The target is a helix-turn-helix domain-containing protein. The site bound here spans helices, strands and loops, and is rich in charged side chains.

Target sequence: MQLIFNSREELERFIQNEIVDTSEALEILGCSRQNLNDLIKRGKIKPIKEMKRDRLFFKSDILARKEGR

The binder is an antibody Fv, numbered sequentially along each chain rather than by an antibody convention.

Starting design: VH: QVQLVESGGGVVRPGRSLRLSCAASGFTIGDYDMNWVRQAPGKGLEWVAYINYVTGSKYYRDSVKGRFTISRDDSKNTLYLQMNSLRTEDTAVYYCAREEEKSGSYRNPELFMDVWGLGTTVTVSS VL: DIVMTQSPLSLSVTPGEPASISCRSSQSVQDFYGNTYLDWYLQKPGHSPQLLIYLVSKRFSGVPDRFSGSGSGTEYTLKISRVEAEDVGVYYCMQNLQNPDTFGQGTKLEIK

The two are predicted to dock like this:
Amino acid sequence: MQLIFNSREELERFIQNEIVDTSEALEILGCSRQNLNDLIKRGKIKPIKEMKRDRLFFKSDILARKEGR
Amino acid sequence: QVQLVESGGGVVRPGRSLRLSCAASGFTIGDYDMNWVRQAPGKGLEWVAYINYVTGSKYYRDSVKGRFTISRDDSKNTLYLQMNSLRTEDTAVYYCAREEEKSGSYRNPELFMDVWGLGTTVTVSS
Amino acid sequence: DIVMTQSPLSLSVTPGEPASISCRSSQSVQDFYGNTYLDWYLQKPGHSPQLLIYLVSKRFSGVPDRFSGSGSGTEYTLKISRVEAEDVGVYYCMQNLQNPDTFGQGTKLEIK
């Protein structure tokens, strides 16, 4: 299954709605930064991109973790 | 008491290899980001390499990329710097440094290098 | 790379007098949420570096309150309100917003 964007605006809206940074992920999960770091370290959540001071995630991966075990 | 102690420095000819060790005590090295920082004789501080404790991602300054490898052995509580193809410009005192993350809020992490080792000297000369 | 430029590179101060060290970054060291990743380190003669200030103005544990940091944008300052003999050494600013981490050239503080 491919994701196809017909314009820059459509891509921007997808990112705004479907991609979250660390701060947003913590807010959704309601957990500490250390707890999220542990989840990532143990492979329970996988970031899609890592930068020096931040990480990006699919929002759906964060929501799935909040609802799961 | 929190401490870092480097070892493995020495005098070597260009093109040779050395492995530096940084032994941690008083804390678990695998719970912190770790850095190598060097200082050439009479010069300022220069960041060399970094390992992220969460993902294990490794980062290097351009001048050492492909020649140096940062790693850690959690069972020995020790950080390493494998230095291959050494050049005279790699001559320096090498420090390891722990990066602490003091959690303040979701949006305001406090990150800083709070614990530094004593340094180990690497001299590369013909 | 973010270039950090310090001035002066050398500073000679009479004990009890103030000192001020400037650091300029080649671009912003502030993240999206407003955190500014600018630190100050001191390296005393014959010693490894030690942290003084992080996030522009926050004193690290055990650092005397005569040390203060300030600044915004690309301009930052470390001030020592009353220099003491134990303050001699080389001061470095550093950014750790993005890789590679970069230090200023250092400012050597001496006692007159």

None of these antibodies has been made or assayed, so every structure and outcome is a computed prediction. Each step mutates the incumbent, the best design so far.

## Step 1: Two light-chain loops

Light-chain Tyr33→Asn/Asn99→Ile is predicted to leave binding about the same. In CDR-L1, Tyr33 hydrogen-bonds to target Asp21 and rests against it and Ser23, whereas the shorter Asn only grazes Ser23. In CDR-L3, Ile99 lies against target Lys52, as Asn did. Either the tyrosine's contacts are dispensable here or the isoleucine compensates. The starting design remains the incumbent.

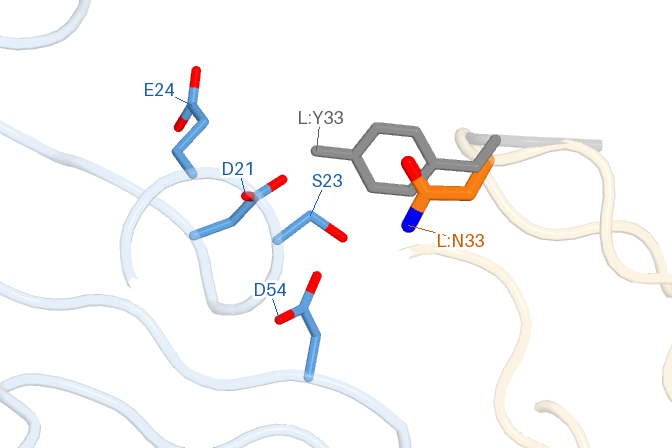
Light-chain Tyr33→Asn, with the old side chain in gray, the new one in orange, and target Asp21, Ser23, Glu24 and Asp54 in blue. Dashes in these pictures mark polar contacts in a single prediction; the text goes by what most predictions agree on, which may be fewer bonds.

## Step 2: Mutations across both chains

Heavy-chain Thr55→Lys/Glu101→Trp/Leu111→Asp with light-chain Tyr33→Ser is predicted to weaken binding, and is dropped. In the incumbent, Thr55 hydrogen-bonds to target Glu50, Glu101 forms a salt bridge with target Arg33, Leu111 leans on target Arg53, and Tyr33 bonds to target Asp21. The variant cannot be placed reliably on the target, so its contacts are unknown and no single mutation can be blamed.

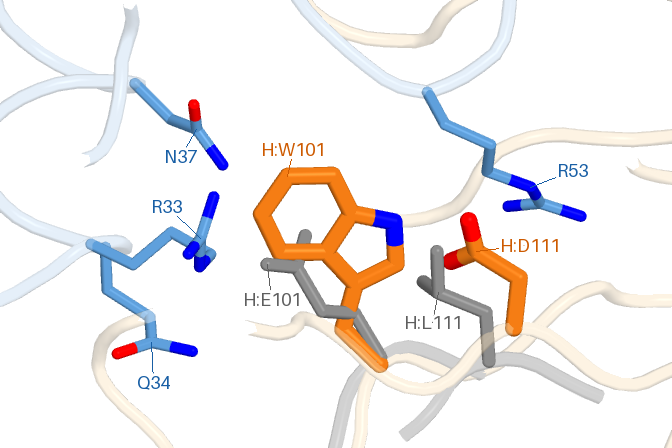
Heavy-chain Glu101→Trp/Leu111→Asp, laid onto the incumbent's pose beside target Arg33, Gln34, Asn37 and Arg53.

## Step 3: Charges in CDR-H2 and CDR-H3

The heavy-chain Thr55→Glu/Ser103→Arg variant is expected to be a weaker binder, so the incumbent stays. Again the modelled pose is uncertain. The old contacts suggest repulsion, since Glu55 would put an acid where Thr bonds to target Glu50. However, Arg103 also adds bulk and charge where Ser just brushes target Gln34.

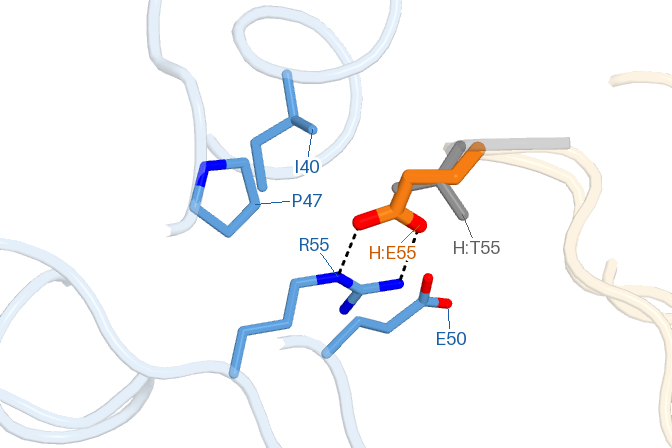
Heavy-chain Thr55→Glu with target Ile40, Pro47, Glu50 and Arg55.

## Step 4: A pair of histidines

Light-chain Asp31→His/Asn99→His is predicted to strengthen binding. Asp31 has no steady partner, but His31 settles against target Arg53, while His99 preserves the contact with target Lys52. In the heavy chain, Arg107 gains contact with target Ser23, Val54 leaves target Lys41, and Glu101 loses its packing against target Arg33 and its hydrogen bond to Asn37. The new ring against Arg53 may explain the gain, though neither histidine is tried alone. Both carry forward.

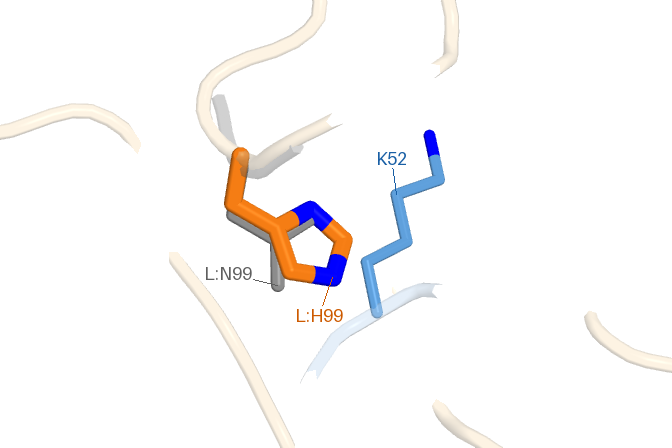
Light-chain Asn99→His beside target Lys52.

## Step 5: A longer amide in CDR-L3

With light-chain Asn96→Gln, predicted binding is essentially unchanged. Asn96 makes backbone hydrogen bonds with target Lys52 and Arg53. Gln gives up the Lys52 bond and bonds further to Arg53, while heavy-chain Tyr59 reaches the backbone of target Glu50. This looks like an even trade, and Asn stays.

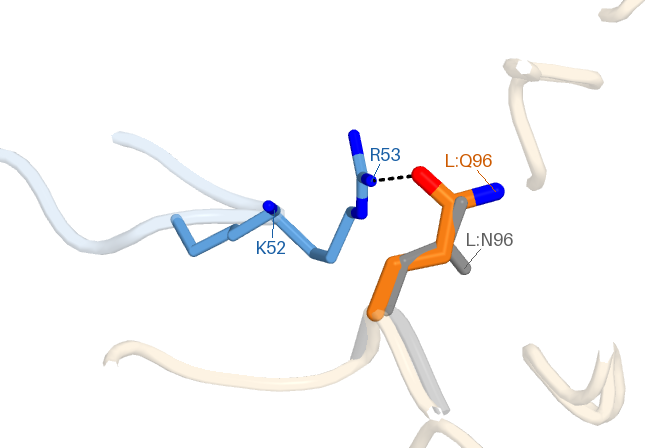
Light-chain Asn96→Gln with target Lys52 and Arg53.

## Step 6: An aromatic ring in CDR-H3

Heavy-chain Leu111→Tyr is expected to give a stronger binder, and joins the incumbent. Both side chains lie against target Arg53, but an aromatic face may better suit arginine's flat, positive guanidinium group. The gain comes even though heavy-chain Glu101 loses its salt bridge to target Arg33 and light-chain His31 no longer rests on target Arg53.

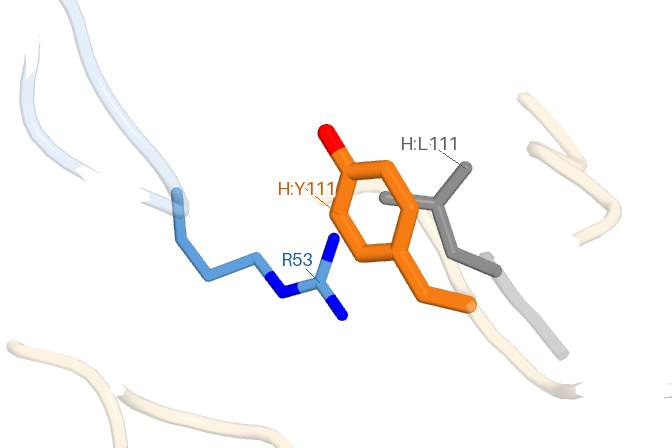
Heavy-chain Leu111→Tyr next to target Arg53.

## Step 7: The middle of CDR-H3

Heavy-chain Tyr106→Arg/Pro109→Thr makes little difference to predicted binding and is not adopted. Position 106 exchanges a backbone hydrogen bond with target Arg33 for contact with target Leu26 and Glu27. Thr109 keeps proline's contact with Arg33 and adds a hydrogen bond. Meanwhile, heavy-chain Arg107 loses its packing against target Ser23 and its salt bridge to Glu27, which may cancel the gains.

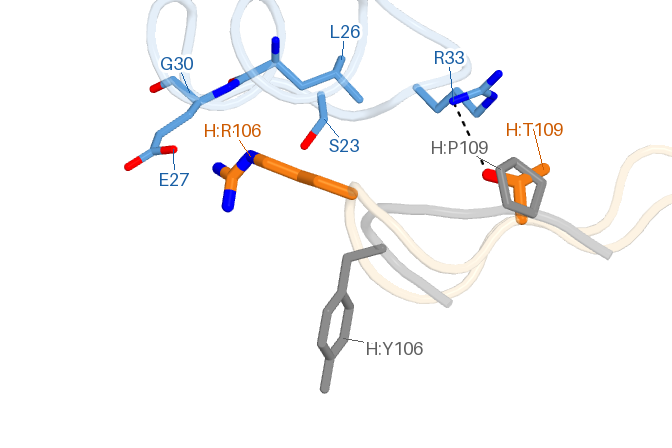
Heavy-chain Tyr106→Arg/Pro109→Thr among target Ser23, Leu26, Glu27, Gly30 and Arg33.

## Step 8: An aspartate in each chain

Combining heavy-chain Gly30→Asp with light-chain Tyr37→Asp is predicted to weaken binding. Asp30 retains the backbone hydrogen bond to target Lys41 and adds a salt bridge. Light-chain position 37 only skims target Arg53 before and after, but light-chain Tyr33 stops resting on target Asp21. Perhaps the Tyr37 ring supports its loop, although the two mutations cannot be separated. Neither is kept.

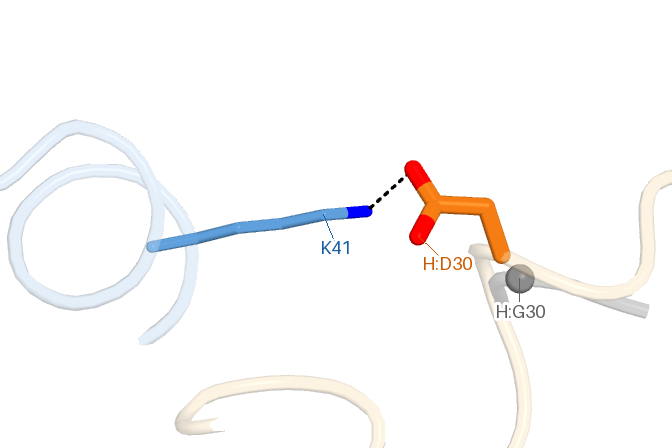
Heavy-chain Gly30→Asp beside target Lys41.

## Step 9: Arginine 106 alone

On its own, heavy-chain Tyr106→Arg is expected to bind about as well as the incumbent, which stays. The backbone hydrogen bond to target Arg33 disappears, and the arginine finds no lasting partner. That bond therefore seems to contribute little.

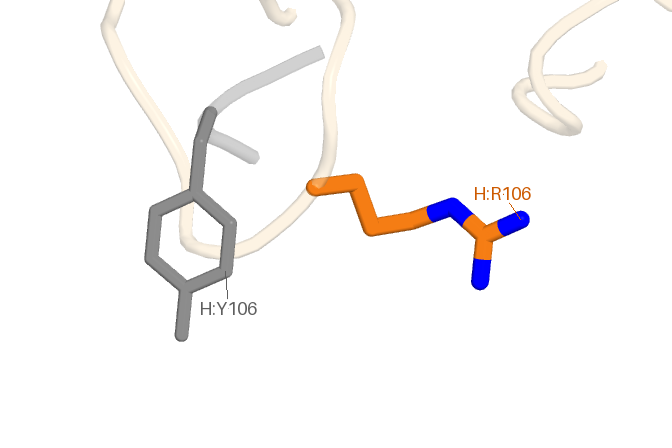
Heavy-chain Tyr106→Arg, with no target residue near enough to be drawn.

## Step 10: Tryptophan in CDR-L3

Light-chain Leu97→Trp is predicted to weaken binding, and is set aside. Leu97 lies at the fringe of target Lys52 and Arg53. Trp presses against Arg53, but light-chain Tyr33 loses contact with target Ser23. The large ring may gain its contact by disturbing the fit nearby.

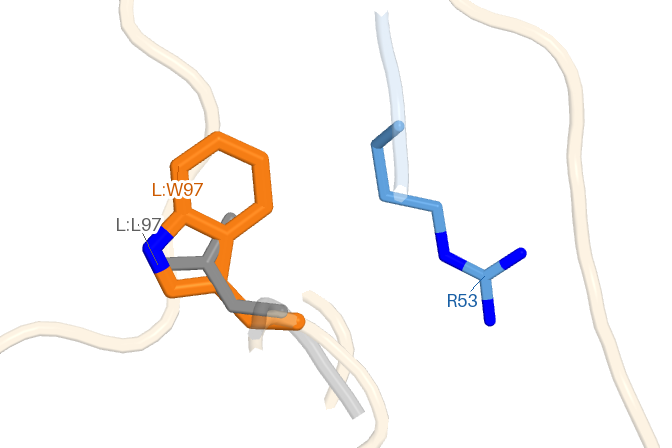
Light-chain Leu97→Trp with target Arg53.

## Step 11: CDR-H3 together with CDR-L1

The variant carrying heavy-chain Gly104→Leu/Tyr106→Arg/Pro109→Thr and light-chain Phe32→Lys is expected to be a stronger binder, and becomes the incumbent. Where Phe32 has no stable contact, Lys32 forms salt bridges with target Asp21 and Asp54. Position 104 remains without a partner, 106 shifts from target Arg33 to Leu26 and Glu27, and 109 stays against Arg33. Heavy-chain Glu101, Ser103 and Tyr111 all gain interactions with target Arg33, while heavy-chain Arg107 suffers the same losses as in step 7.

Since the mutations at 106 and 109 are neutral together in that step, the difference lies with Lys32, Leu104 or their interplay with the rest. A lysine meeting target acids is the likeliest explanation, but no variant isolates it.

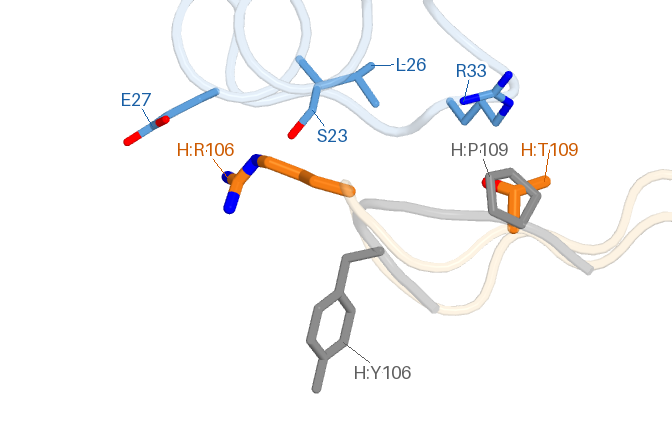
Heavy-chain Tyr106→Arg/Pro109→Thr with target Ser23, Leu26, Glu27 and Arg33.

## Step 12: One side chain longer, one shorter

Heavy-chain Asn52→Gln with light-chain Tyr33→Ser is predicted to weaken binding, leaving the incumbent in place. Gln52 still hydrogen-bonds to target Arg55, but Ser33 loses the tyrosine's hold on target Asp21 and Ser23. Heavy-chain Arg106 picks up hydrogen bonds to the target backbone at Gly30 and Cys31. The missing ring is the visible loss, yet step 1 tolerates its removal, so Gln52 may also be responsible.

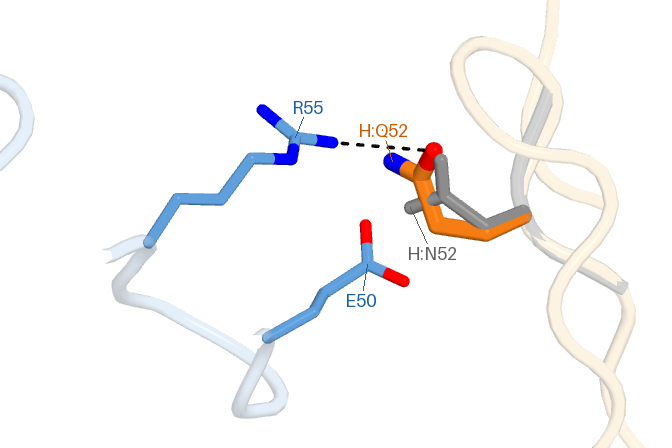
Heavy-chain Asn52→Gln near target Glu50 and Arg55.

## Step 13: Around target Lys41, and CDR-L1

With heavy-chain Gly30→Lys/Asp31→Ser/Val54→Leu and light-chain Tyr33→Ala, the design is expected to be a much weaker binder. Lys30 keeps the backbone bond to target Lys41 but brings a like charge near it, and Ser31 forfeits the salt bridge to that lysine. Leu54 still touches target Asn37 but trades Ile40 and Arg55 for Lys41. Ala33 loses the tyrosine's contacts, and heavy-chain Arg106 moves from target Glu27 toward target Gly30 and Cys31. Several losses probably add up, and nothing is retained.

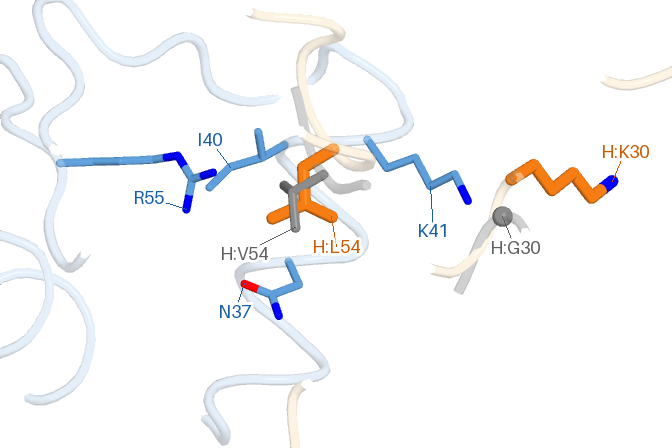
Heavy-chain Gly30→Lys/Val54→Leu with target Asn37, Ile40, Lys41 and Arg55.

## Step 14: Larger residues beside target Arg33

Predicted binding holds roughly steady after heavy-chain Ser103→Thr/Thr109→Trp, so the incumbent stands. Both positions still touch target Arg33. Thr103 adds a hydrogen bond to it, and Trp109 extends to target Thr22 and Asp54. Light-chain Tyr33, however, no longer lies against target Asp21, which may offset the added surface.

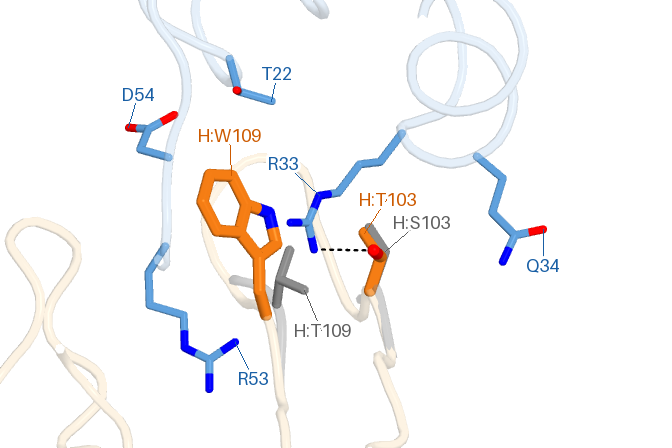
Heavy-chain Ser103→Thr/Thr109→Trp amid target Thr22, Arg33, Gln34, Arg53 and Asp54.

## Step 15: Glutamine 52 with serine 106

Heavy-chain Asn52→Gln/Arg106→Ser is predicted to weaken binding and is discarded. Gln52 maintains the bond to target Arg55. Ser106 stays against target Leu26, hydrogen-bonds to Glu27 instead of resting on it, and makes a backbone bond with Ser23. These contacts do not explain the decline, though Gln52 is a suspect because it also appears in step 12.

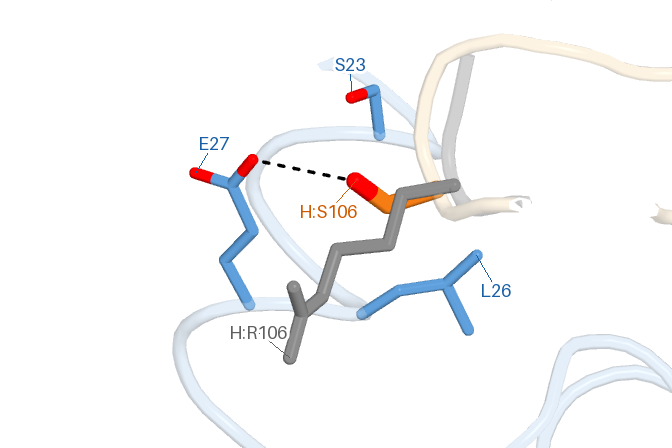
Heavy-chain Arg106→Ser beside target Ser23, Leu26 and Glu27.

## Step 16: An acid and a hydroxyl replaced

The heavy-chain Asp31→Gln/Thr55→Val variant is expected to be a weaker binder, and is not kept. Neutral Gln31 loses the salt bridge to target Lys41. Val55 resembles threonine in shape and still touches target Glu50, but has no hydroxyl to bond with it. Either polar loss, or both, could account for the result.

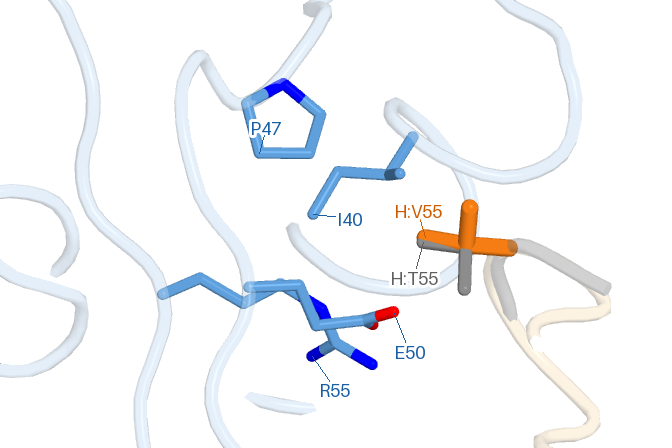
Heavy-chain Thr55→Val with target Ile40, Pro47, Glu50 and Arg55.

## Step 17: Tryptophan in CDR-H2

Heavy-chain Val54→Trp is predicted to weaken binding greatly, so valine stays. Val54 nestles among target Asn37, Ile40 and Arg55. Like leucine in step 13, Trp contacts Asn37 and Lys41 instead, and here heavy-chain Asn52 also loses its hydrogen bond to target Arg55. The space appears too tight for a larger side chain.

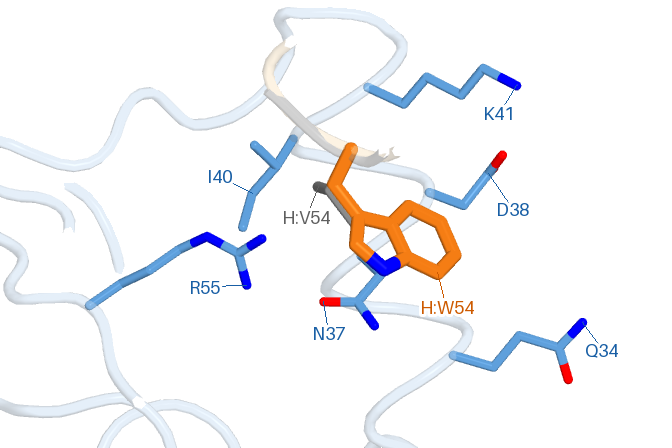
Heavy-chain Val54→Trp among target Gln34, Asn37, Asp38, Ile40, Lys41 and Arg55.

## The final design

The best design is the incumbent from step 11, carrying heavy-chain Gly104→Leu/Tyr106→Arg/Pro109→Thr/Leu111→Tyr and light-chain Asp31→His/Phe32→Lys/Asn99→His. It is expected to be a much stronger binder than the starting design, although its interface is modelled with only moderate confidence.

Final design: VH: QVQLVESGGGVVRPGRSLRLSCAASGFTIGDYDMNWVRQAPGKGLEWVAYINYVTGSKYYRDSVKGRFTISRDDSKNTLYLQMNSLRTEDTAVYYCAREEEKSLSRRNTEYFMDVWGLGTTVTVSS VL: DIVMTQSPLSLSVTPGEPASISCRSSQSVQHKYGNTYLDWYLQKPGHSPQLLIYLVSKRFSGVPDRFSGSGSGTEYTLKISRVEAEDVGVYYCMQNLQHPDTFGQGTKLEIK

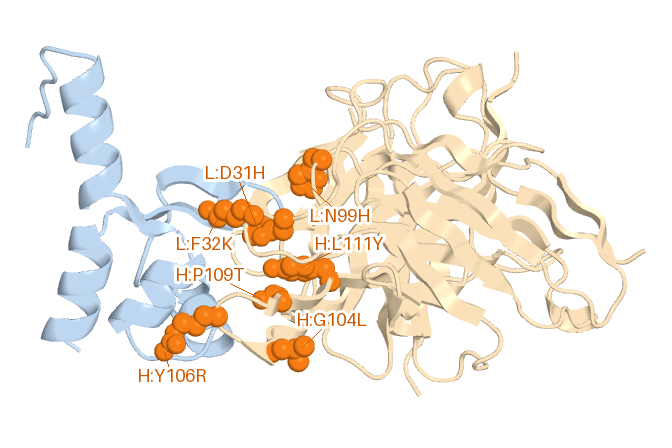
The whole final complex, with the target in pale blue, the binder in pale orange, and side chains that differ from the start as orange spheres.

## What this target wants

The predictions favor a binder that answers the site's charges. Heavy-chain Asp31, Glu99 and Glu101 pair with target Lys41, Arg53 and Arg33, respectively. Light-chain Asp101 meets target Lys52, and light-chain Lys32 meets target Asp21 and Asp54. Rings beside the target's basic residues are also favored: most clearly heavy-chain Tyr111 at Arg53, and, as a pair, light-chain His31 and His99 at Arg53 and Lys52.

In the heavy-chain CDR-H2 loop, the predictions favor compact side chains: Val54 against target Ile40, Asn52 bonding to target Arg55, and the hydroxyls of Thr55 and Ser57 facing target Glu50. Heavy-chain positions 103, 106 and 109 appear more tolerant.

The clearest things to avoid are bulk at heavy-chain 54 and tryptophan at light-chain 97. Every variant replacing heavy-chain Asp31, Asn52 or Thr55 is predicted to be weaker, as is every one with Ser or Ala at light-chain 33, though each also carries other mutations. Added contacts alone do not ensure stronger predicted binding, so weigh each against what its neighbors lose.